Editing a minibinder against a YhcH/YjgK/YiaL family protein

The target is a YhcH/YjgK/YiaL family protein from Bacteroidales.

Target sequence: MIIDTIENLGKYVALNPLFADVVEFLKNNDFQAIEEGKHFIKDKDLFVNIQVAKGKTQEAAVLETHIEMIDIQIPITCEETFGYTPLCDLPDFEYNAEKDITKYGDTKAQTYVTVKPGQFVIFFPQDGHAPCIINQPEIKKAIFKVKA

Starting minibinder: GSEEERERRRERQRAMNEAQKEMLRLARAEIRRRGGDLTNEEKQDIRDYYYDRMMREIDRRFQ

The predicted pose of the binder on its target:
């Protein structure tokens, strides 16, 4: 898991070459103004979900992991808190290959981290995360999906 | 890859750029038609449906 400012995202391109395409997208687009939807960026390897998501309480938020894709999540309208638990500490739940997701039901997160507008969080396949914990009814955010 | 393979990938990318506006319009219209009570997952399922439809259409053109 990496949390940093958007200006620093380019420091991490050695971890995955497609991170350079995310940096370029953020540079060339006013992503805060992009309409809701699933926007492709580079064939099947890189897309962004721009969404207005309903908030959850900390108790209601559900841990999830992804195998095929890396998340780069950027809150837009308010700060977002994420539950976090490393994959090695998660129970063995069934992977949904069609949606590239495992959901961990009532499993409680070990740690909570807060990401502000102007920051990003990277969740790799080993990063269990419970999204959408906010202090208001909804949040607009960008979720880049990057092929691992 | 060869220069021919790179040009094919670029052409595919351009076709996806052209098609995505219609795919986004259809997904947004479907979400709006179903009203305001959809869960986060239900909205994402609709977006995924139209995105996957676009990808299948592009795959047919560039197989």
């Amino acid at each position: 898991m990496i949390i940093d400012t958007i200006e620093n995202l380019g420091k991490y391109v050695a971890l995955n070459p497609l991170f350079a395409d995310v940096v370029e997208f953020l540079k060339n687009n006013d992503f805060q103004a992009i309409e809701e939807g699933k926007h492709f960026i580079k064939d099947k390897d890189l897309f962004v979900n721009i969404q207005v998501a309903k908030g959850k309480t900390q108790e209601a938020a559900v841990l999830e992991t992804h195998i095929e894709m890396i998340d780069i999540q950027i809150p837009i309208t308010c700060e977002e808190t994420f539950g976090y638990t490393p994959l090695c500490d998660l129970p063995d739940f069934e992977y949904n290959a069609e949606k590239d997701i495992t959901k961990y039901g009532d499993t409680k997160a070990q740690t909570y981290v807060t990401v502000k507008p102007g920051q990003f969080v990277i969740f790799f396949p080993q990063d269990g995360h419970a999204p959408c914990i906010i202090n208001q009814p909804e949040i607009k955010k960008a979720i880049f999906k990057v092929k691992a | 890859g060869s220069e021919e393979e790179r040009e094919r990938r670029r052409e595919r990318q351009r076709a996806m750029n052209e098609a995505q506006k219609e795919m986004l319009r259809l997904a947004r219209a479907e979400i709006r038609r179903r009203g305001g009570d959809l869960t986060n997952e239900e909205k994402q399922d609709i977006r995924d449906y139209y995105y996957d439809r676009m990808m299948r259409e592009i795959d047919r053109r560039f197989q």

Every structure and binding effect described here is predicted by computation, not measured.

Mutant 1. The edits are R12Y and M16F in the binder's first helix, and Q44S and D52E in its second. R12 forms a salt bridge with target D43, M16 rests against target F40 and D43, Q44 hydrogen-bonds to target N49, and D52 has no lasting partner. The mutant is expected to be a much weaker binder than the starting design, which remains the incumbent. It cannot be placed reliably on the target. The lost charge pair or the new aromatic bulk could be responsible, but the edits cannot be separated.

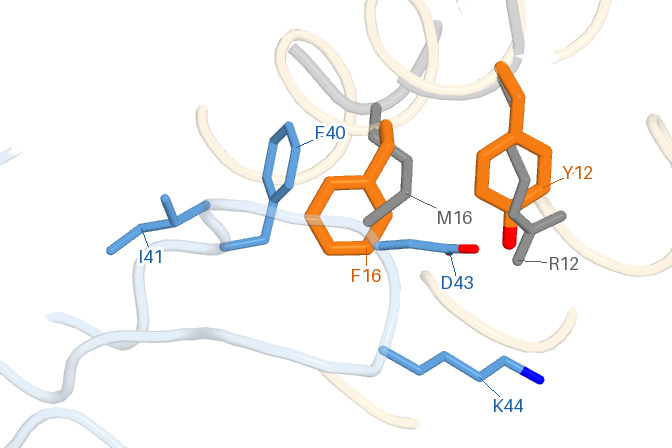
M16F and R12Y, overlaid on the earlier design's pose near target F40, D43 and K44, with old side chains in gray, new ones in orange and target residues in blue. Only one of the repeated predictions is pictured each time, with dashes for its possible hydrogen bonds; the text follows the consensus of the predictions, so the two can differ.

Mutant 2. The edit is Q13N, in the first helix. Q13 lies against target F40 and hydrogen-bonds to the backbone of target D43. The result is expected to be a weaker binder and is dropped. N13 only grazes F40, and the hydrogen bond is gone. Asparagine is one carbon shorter and less favorable in a helix, either of which may matter; the lost contacts alone do not establish the cause.

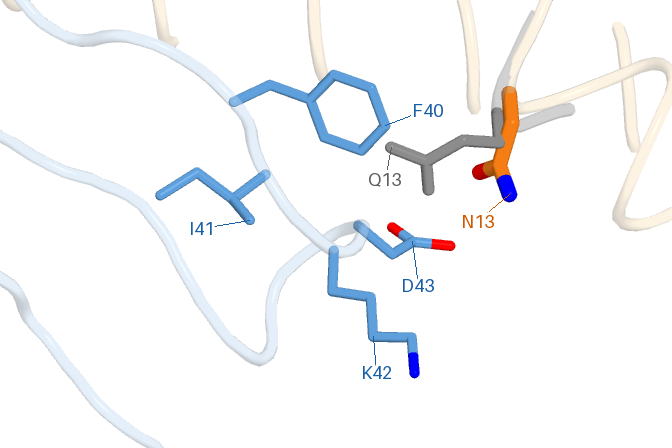
Q13N beside target F40, K42 and D43.

Mutant 3. L24M changes a first-helix leucine that sits against target H39. Binding is expected to be about as strong as before, so the incumbent keeps L24. Methionine holds the H39 contact and also reaches target E35. It seems that one flexible nonpolar side chain can stand in for another here, with no evident benefit from the extra reach.

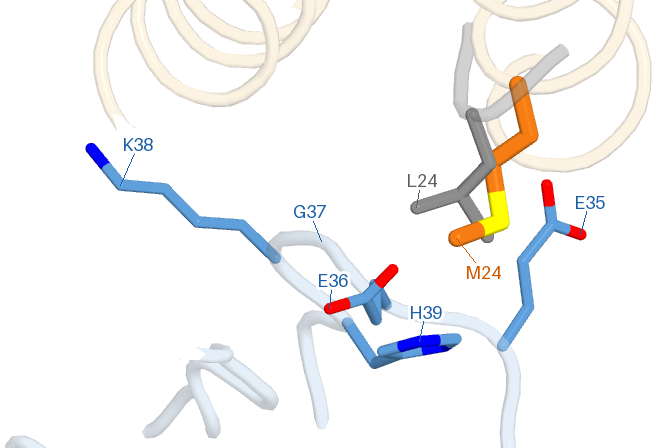
L24M with the target stretch from E35 to H39.

Mutant 4. M16W and L24Q in the first helix come with N40A and Y51L in the second. In the incumbent, M16 touches target F40 and D43, L24 touches target H39, N40 brushes target A53 and K54, and Y51 leans on target K38. A much weaker binder is expected, and none of the edits is kept. No dependable bound arrangement emerges. As in mutant 1, an aromatic ring replaces M16, which is suggestive, though the other edits could also do the damage.

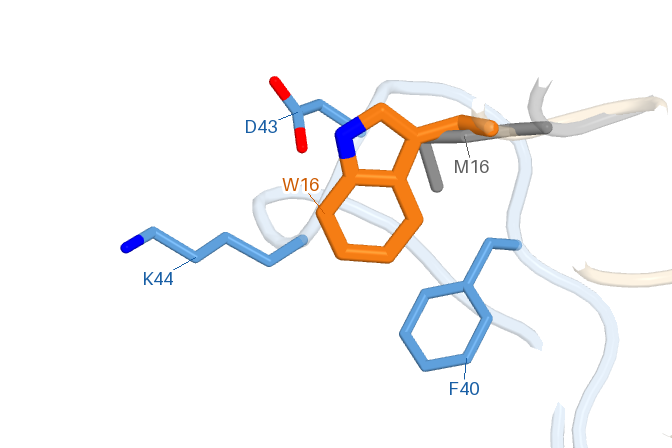
M16W near target F40, D43 and K44.

Mutant 5. Q13E replaces the amide that meets target F40 and the backbone of target D43 with a carboxylate of nearly the same shape. This mutant is expected to be a stronger binder and becomes the incumbent. E13 makes only glancing contact with F40 and lacks the hydrogen bond. Elsewhere, binder E41 gains a salt bridge with target K56, and binder M16 lets go of D43. The distant salt bridge may help, but the local contacts do not explain the gain, since N13 gives up the same ones with the opposite result.

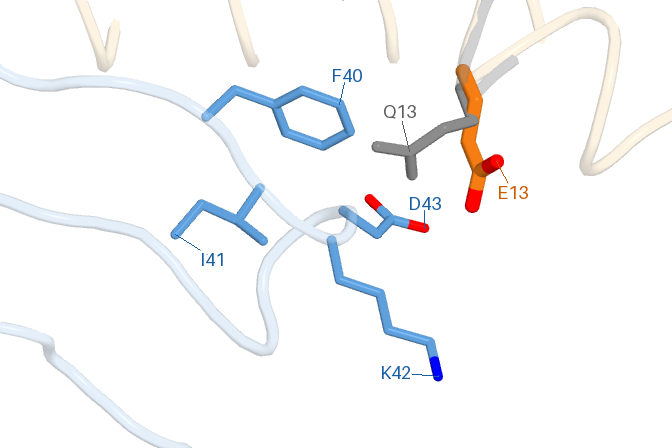
Q13E beside target F40, K42 and D43.

Mutant 6. The edit is L24Y, where the incumbent's leucine covers target G37 and H39. It is expected to give a much weaker binder and is discarded. Y24 lies against target E35 and H39 and hydrogen-bonds to H39 and the backbone of target K38. Meanwhile, binder L38 and N40 lose their hydrogen bonds to target K54, and N40 moves from target A53 to V52 and E138. Accommodating the polar hydroxyl may reseat the binder unfavorably, at a cost that the new hydrogen bonds do not repay.

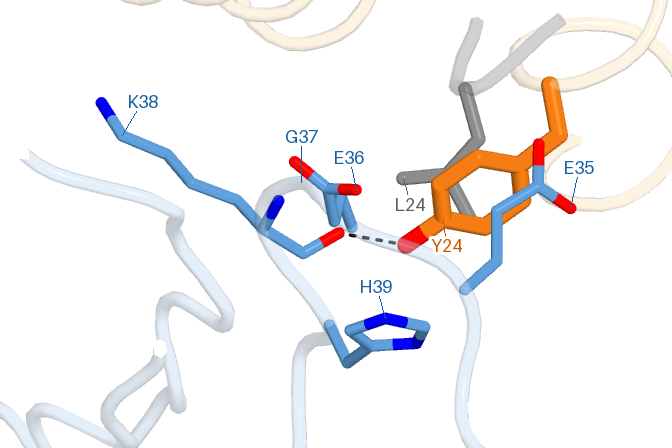
L24Y with target E35, G37, K38 and H39.

Mutant 7. M16F is now made alone, at a methionine whose partner is target F40. The mutant is expected to be a much weaker binder, and the incumbent stands. The prediction finds no trustworthy placement for it. A rigid ring probably takes more room than is available beside F40. An aromatic at position 16 is therefore a plausible contributor to the results of mutants 1 and 4.

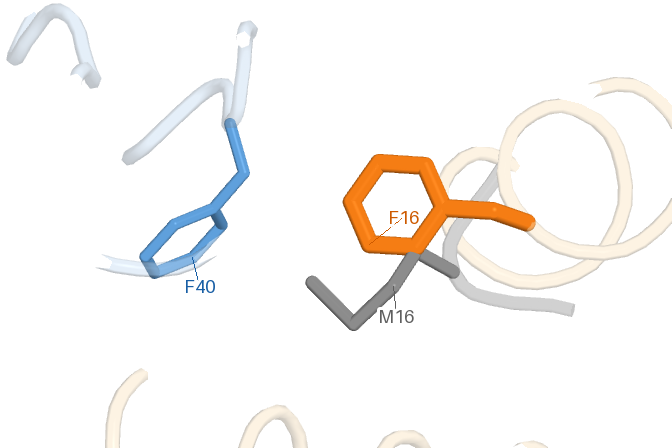
M16F next to target F40.

Mutant 8. D59Q removes the charge from a residue late in the second helix that forms a salt bridge with target K44. Expected binding is essentially unchanged, and D59 is retained. Q59 has no persistent partner. Binder M55 also loses touch with K44, and binder R12 loses its salt bridge with target D43. These interactions with the target's D43–K44 loop appear to contribute little, as is common for charge pairs exposed to water.

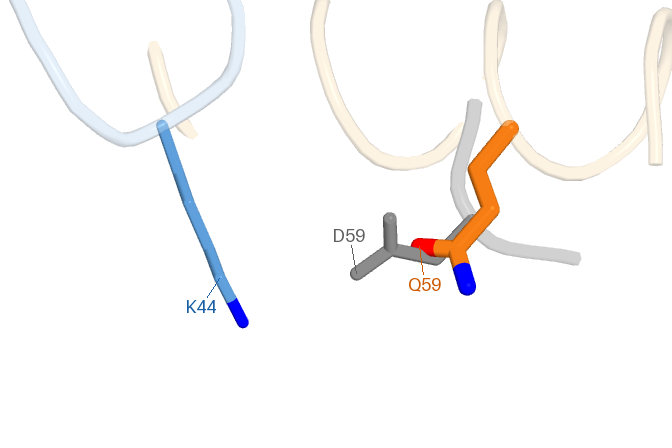
D59Q next to target K44.

Mutant 9. The edits are N17L and R28A in the first helix, and D45E and R47Y in the second. N17 skims target F40. R28 forms a salt bridge with target E35 and hydrogen-bonds to the backbone of target E36. D45 pairs with target K99, while R47 pairs with E36 and touches target G37. The combination is expected to be a weaker binder and is set aside. L17 and A28 make no regular contact, E45 scarcely reaches K99, and Y47 lies against target G37 and K38. The binder shifts, with its M23 meeting F40 and its M16 leaving it. Removing both arginines from an acidic loop is a likely cause, although no edit is isolated.

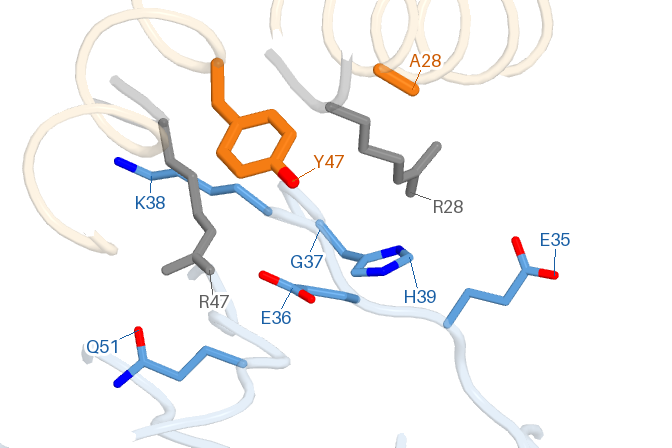
R47Y and R28A with the target stretch from E35 to H39 and target Q51.

Mutant 10. Y51E replaces a second-helix tyrosine that rests on target K38 and F40. The expectation is a much weaker binder, so Y51 stays. E51 forms a salt bridge with K38 but no longer reaches F40. Binder Q20 loses its hydrogen bond to the F40 backbone, and binder L24 loses target H39, while binder E13 and M16 gain contact with target D43. The new charge pair is apparently a poor exchange for a ring that covers nonpolar surface.

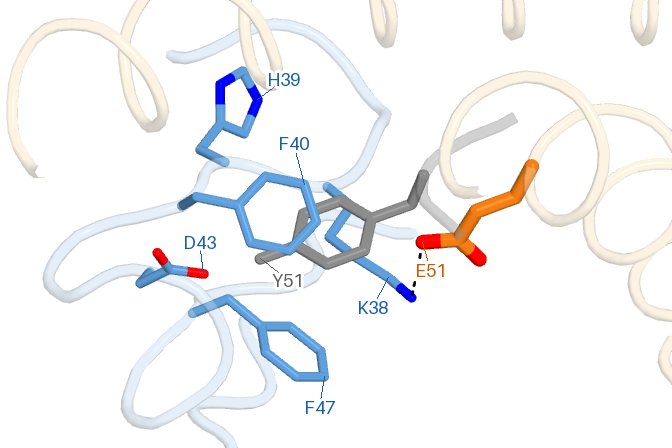
Y51E with target K38, H39 and F40.

Mutant 11. M16E puts an acid in place of the methionine lying against target F40. This too is expected to be a much weaker binder and is not kept. E16 still touches F40, and binder M55 now does as well, but binder R12 loses its salt bridge with target D43. Mutant 8 loses that bridge at no clear cost, so the likelier problem is a carboxylate held against a nonpolar ring and close to the acidic D43.

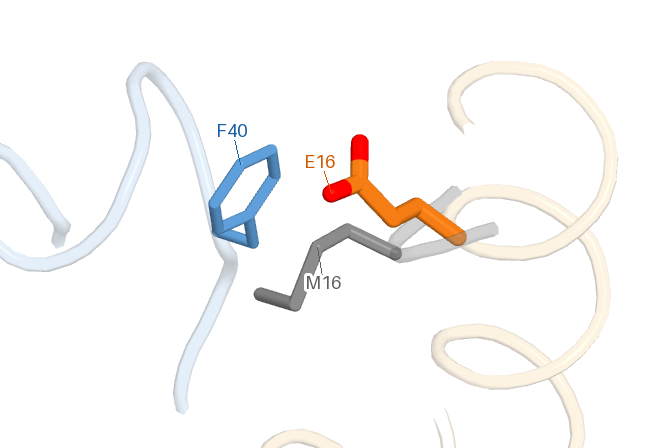
M16E next to target F40.

Mutant 12. With L24K, a lysine takes over from the leucine on target G37 and H39. The mutant is expected to be a weaker binder, leaving the incumbent in place. K24 touches H39 and hydrogen-bonds to it, but G37 is uncovered and the binder shifts. Binder L38 and N40 again lose their hydrogen bonds to target K54. The resemblance to L24Y suggests that a polar tip is unwelcome here even when it finds a partner.

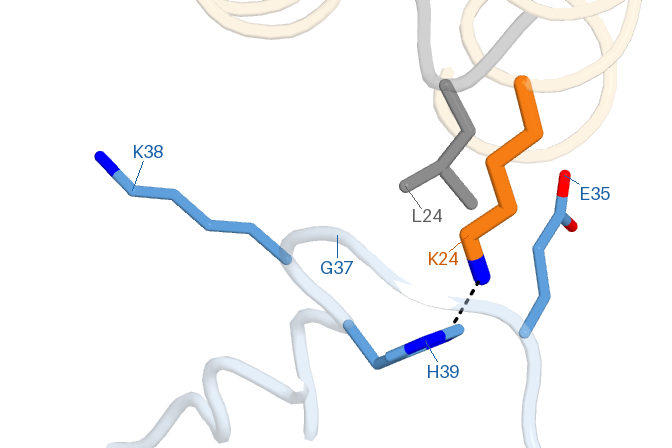
L24K with target E35, G37, K38 and H39.

Mutant 13. E13M in the first helix is combined with D45E, Y51H and D59E in the second. E13 lightly touches target F40, Y51 covers target K38 and F40, and D45 and D59 form salt bridges with target K99 and K44, respectively. A much weaker binder is expected from this set, and it is abandoned. Its position on the target is too uncertain to yield contacts. The smaller, more polar ring at 51 is a suspect in light of mutant 10, but the mutant also undoes the favorable glutamate at 13.

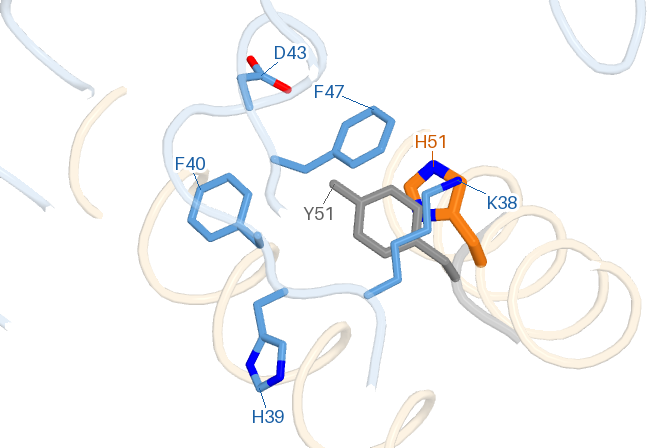
Y51H overlaid on the earlier design's pose, with target K38, H39 and F40.

Mutant 14. L24W installs the largest side chain where leucine meets target G37 and H39. It is expected to be a much weaker binder, and the incumbent is unchanged. No convincing complex is predicted. The double ring may simply be too big to lie against this stretch of the target.

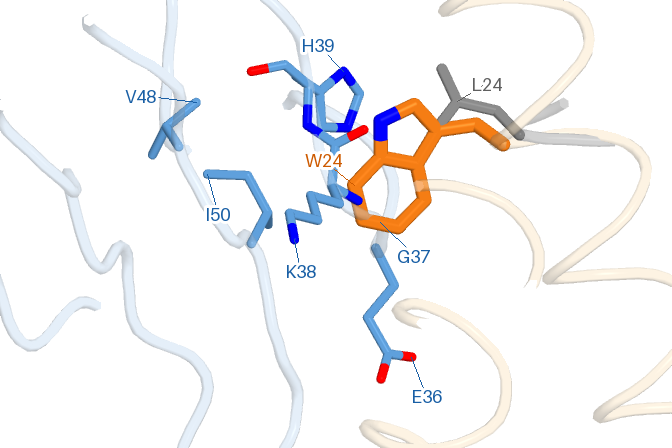
L24W overlaid on the earlier design's pose, with the target stretch from E36 to H39.

Mutant 15. M16I exchanges the methionine on target F40 for a branched side chain. The mutant is expected to be a stronger binder and takes over as the incumbent, now carrying Q13E and M16I. I16 touches F40 just as methionine does, so the contacts do not show why it helps. A compact, less flexible nonpolar group may fit at lower cost, consistent with the poor results for a ring and a charge here.

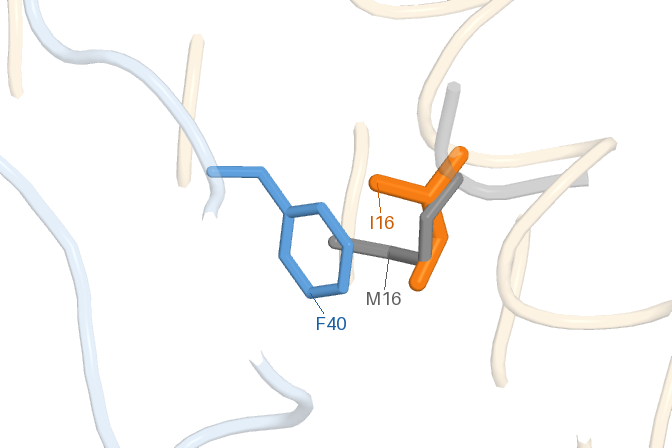
M16I next to target F40.

Mutant 16. L24F in the first helix joins N40H, Y51F and M55F in the second. L24 covers target G37 and H39, and N40 contacts target A53 and K54, hydrogen-bonding to the K54 backbone. Y51 rests on target K38 and F40, and M55 on target K44. Together the edits are expected to make a stronger binder, and all pass into the new incumbent. The binder shifts. F24 spans target E35, G37 and H39, while H40 hydrogen-bonds to target E36 and touches target V52. F51 and F55 both meet target F40, with F55 also keeping K44. Binder Q20 gains contact with F40, and binder I16 moves from F40 to target D43. An aromatic cluster around F40 may drive the gain, and F24 offers a ring without the hydroxyl of Y24, but no single edit can be credited.

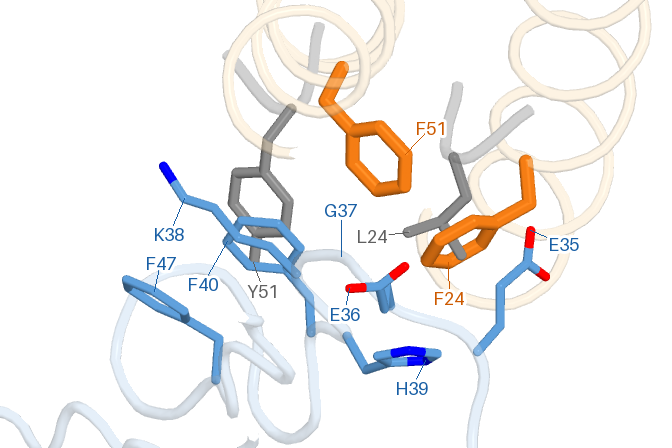
L24F and Y51F with the target stretch from E35 to F40.

Mutant 17. The edit is R47I, in the second helix. The arginine lies along target E36 and hydrogen-bonds to its backbone. The mutant is expected to be a much weaker binder, so R47 is kept. I47 touches target K38 instead. Binder H40 trades target E36 and V52 for Q51, and binder R28 loses its close contact with target E35. A long, positive side chain probably steadies the binder on this acidic loop, which fits the result of mutant 9 as well.

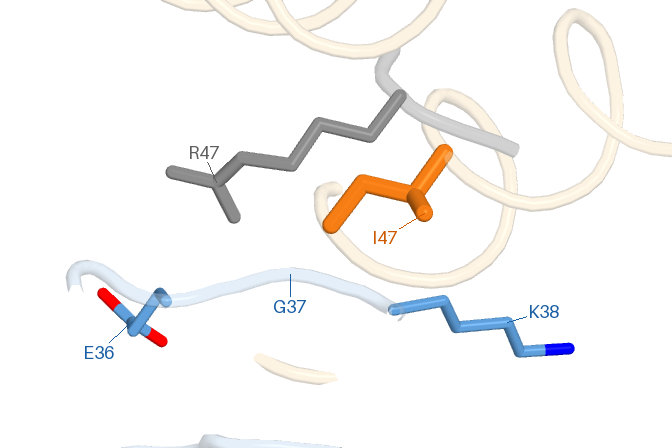
R47I with target E36, G37 and K38.

The best design overall is mutant 16, which differs from the start by Q13E, M16I, L24F, N40H, Y51F and M55F. It is expected to be a much stronger binder than the starting design, and its interface is predicted with confidence.

Final sequence: GSEEERERRRERERAINEAQKEMFRLARAEIRRRGGDLTHEEKQDIRDYYFDRMFREIDRRFQ

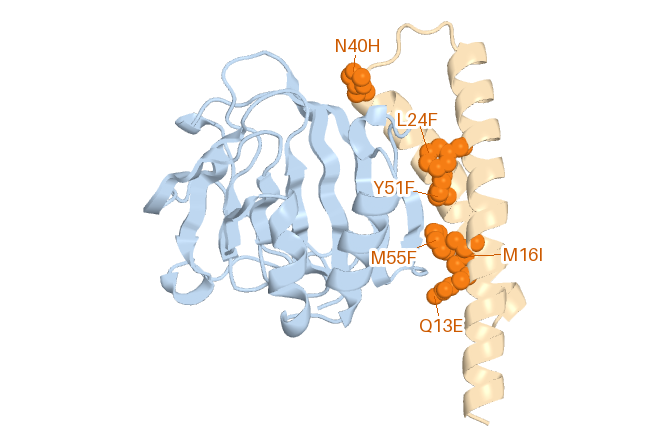
The whole final complex, with the target in pale blue, the binder in pale orange and the side chains that differ from the start as orange spheres.

The predictions favor a binder that covers the target's K38–F40 strand with nonpolar side chains and meets the neighboring E35–E36 loop with positive ones. Around target F40, the favored arrangement has phenylalanines at binder positions 51 and 55 and a backbone hydrogen bond from binder Q20. Binder position 24, over target G37 and H39, accepts leucine, methionine or phenylalanine. Position 16 does best with compact isoleucine. At the acidic loop, the predictions favor R47, supported by R28 and H40, though only R47 is tested alone. The phenylalanines and H40 are supported only as a group.

Glutamate is preferred at binder position 13, for reasons that remain unclear. Binder D48 pairs with target K38 but is never varied, and the salt bridges from binder R12 and D59 to target D43 and K44 look dispensable. The predictions argue against an aromatic ring or an acid at 16, a polar tip or tryptophan at 24, an acid at 51, and a nonpolar replacement for R47. On this surface, a new hydrogen bond or salt bridge is not expected to make up for a poorer nonpolar fit.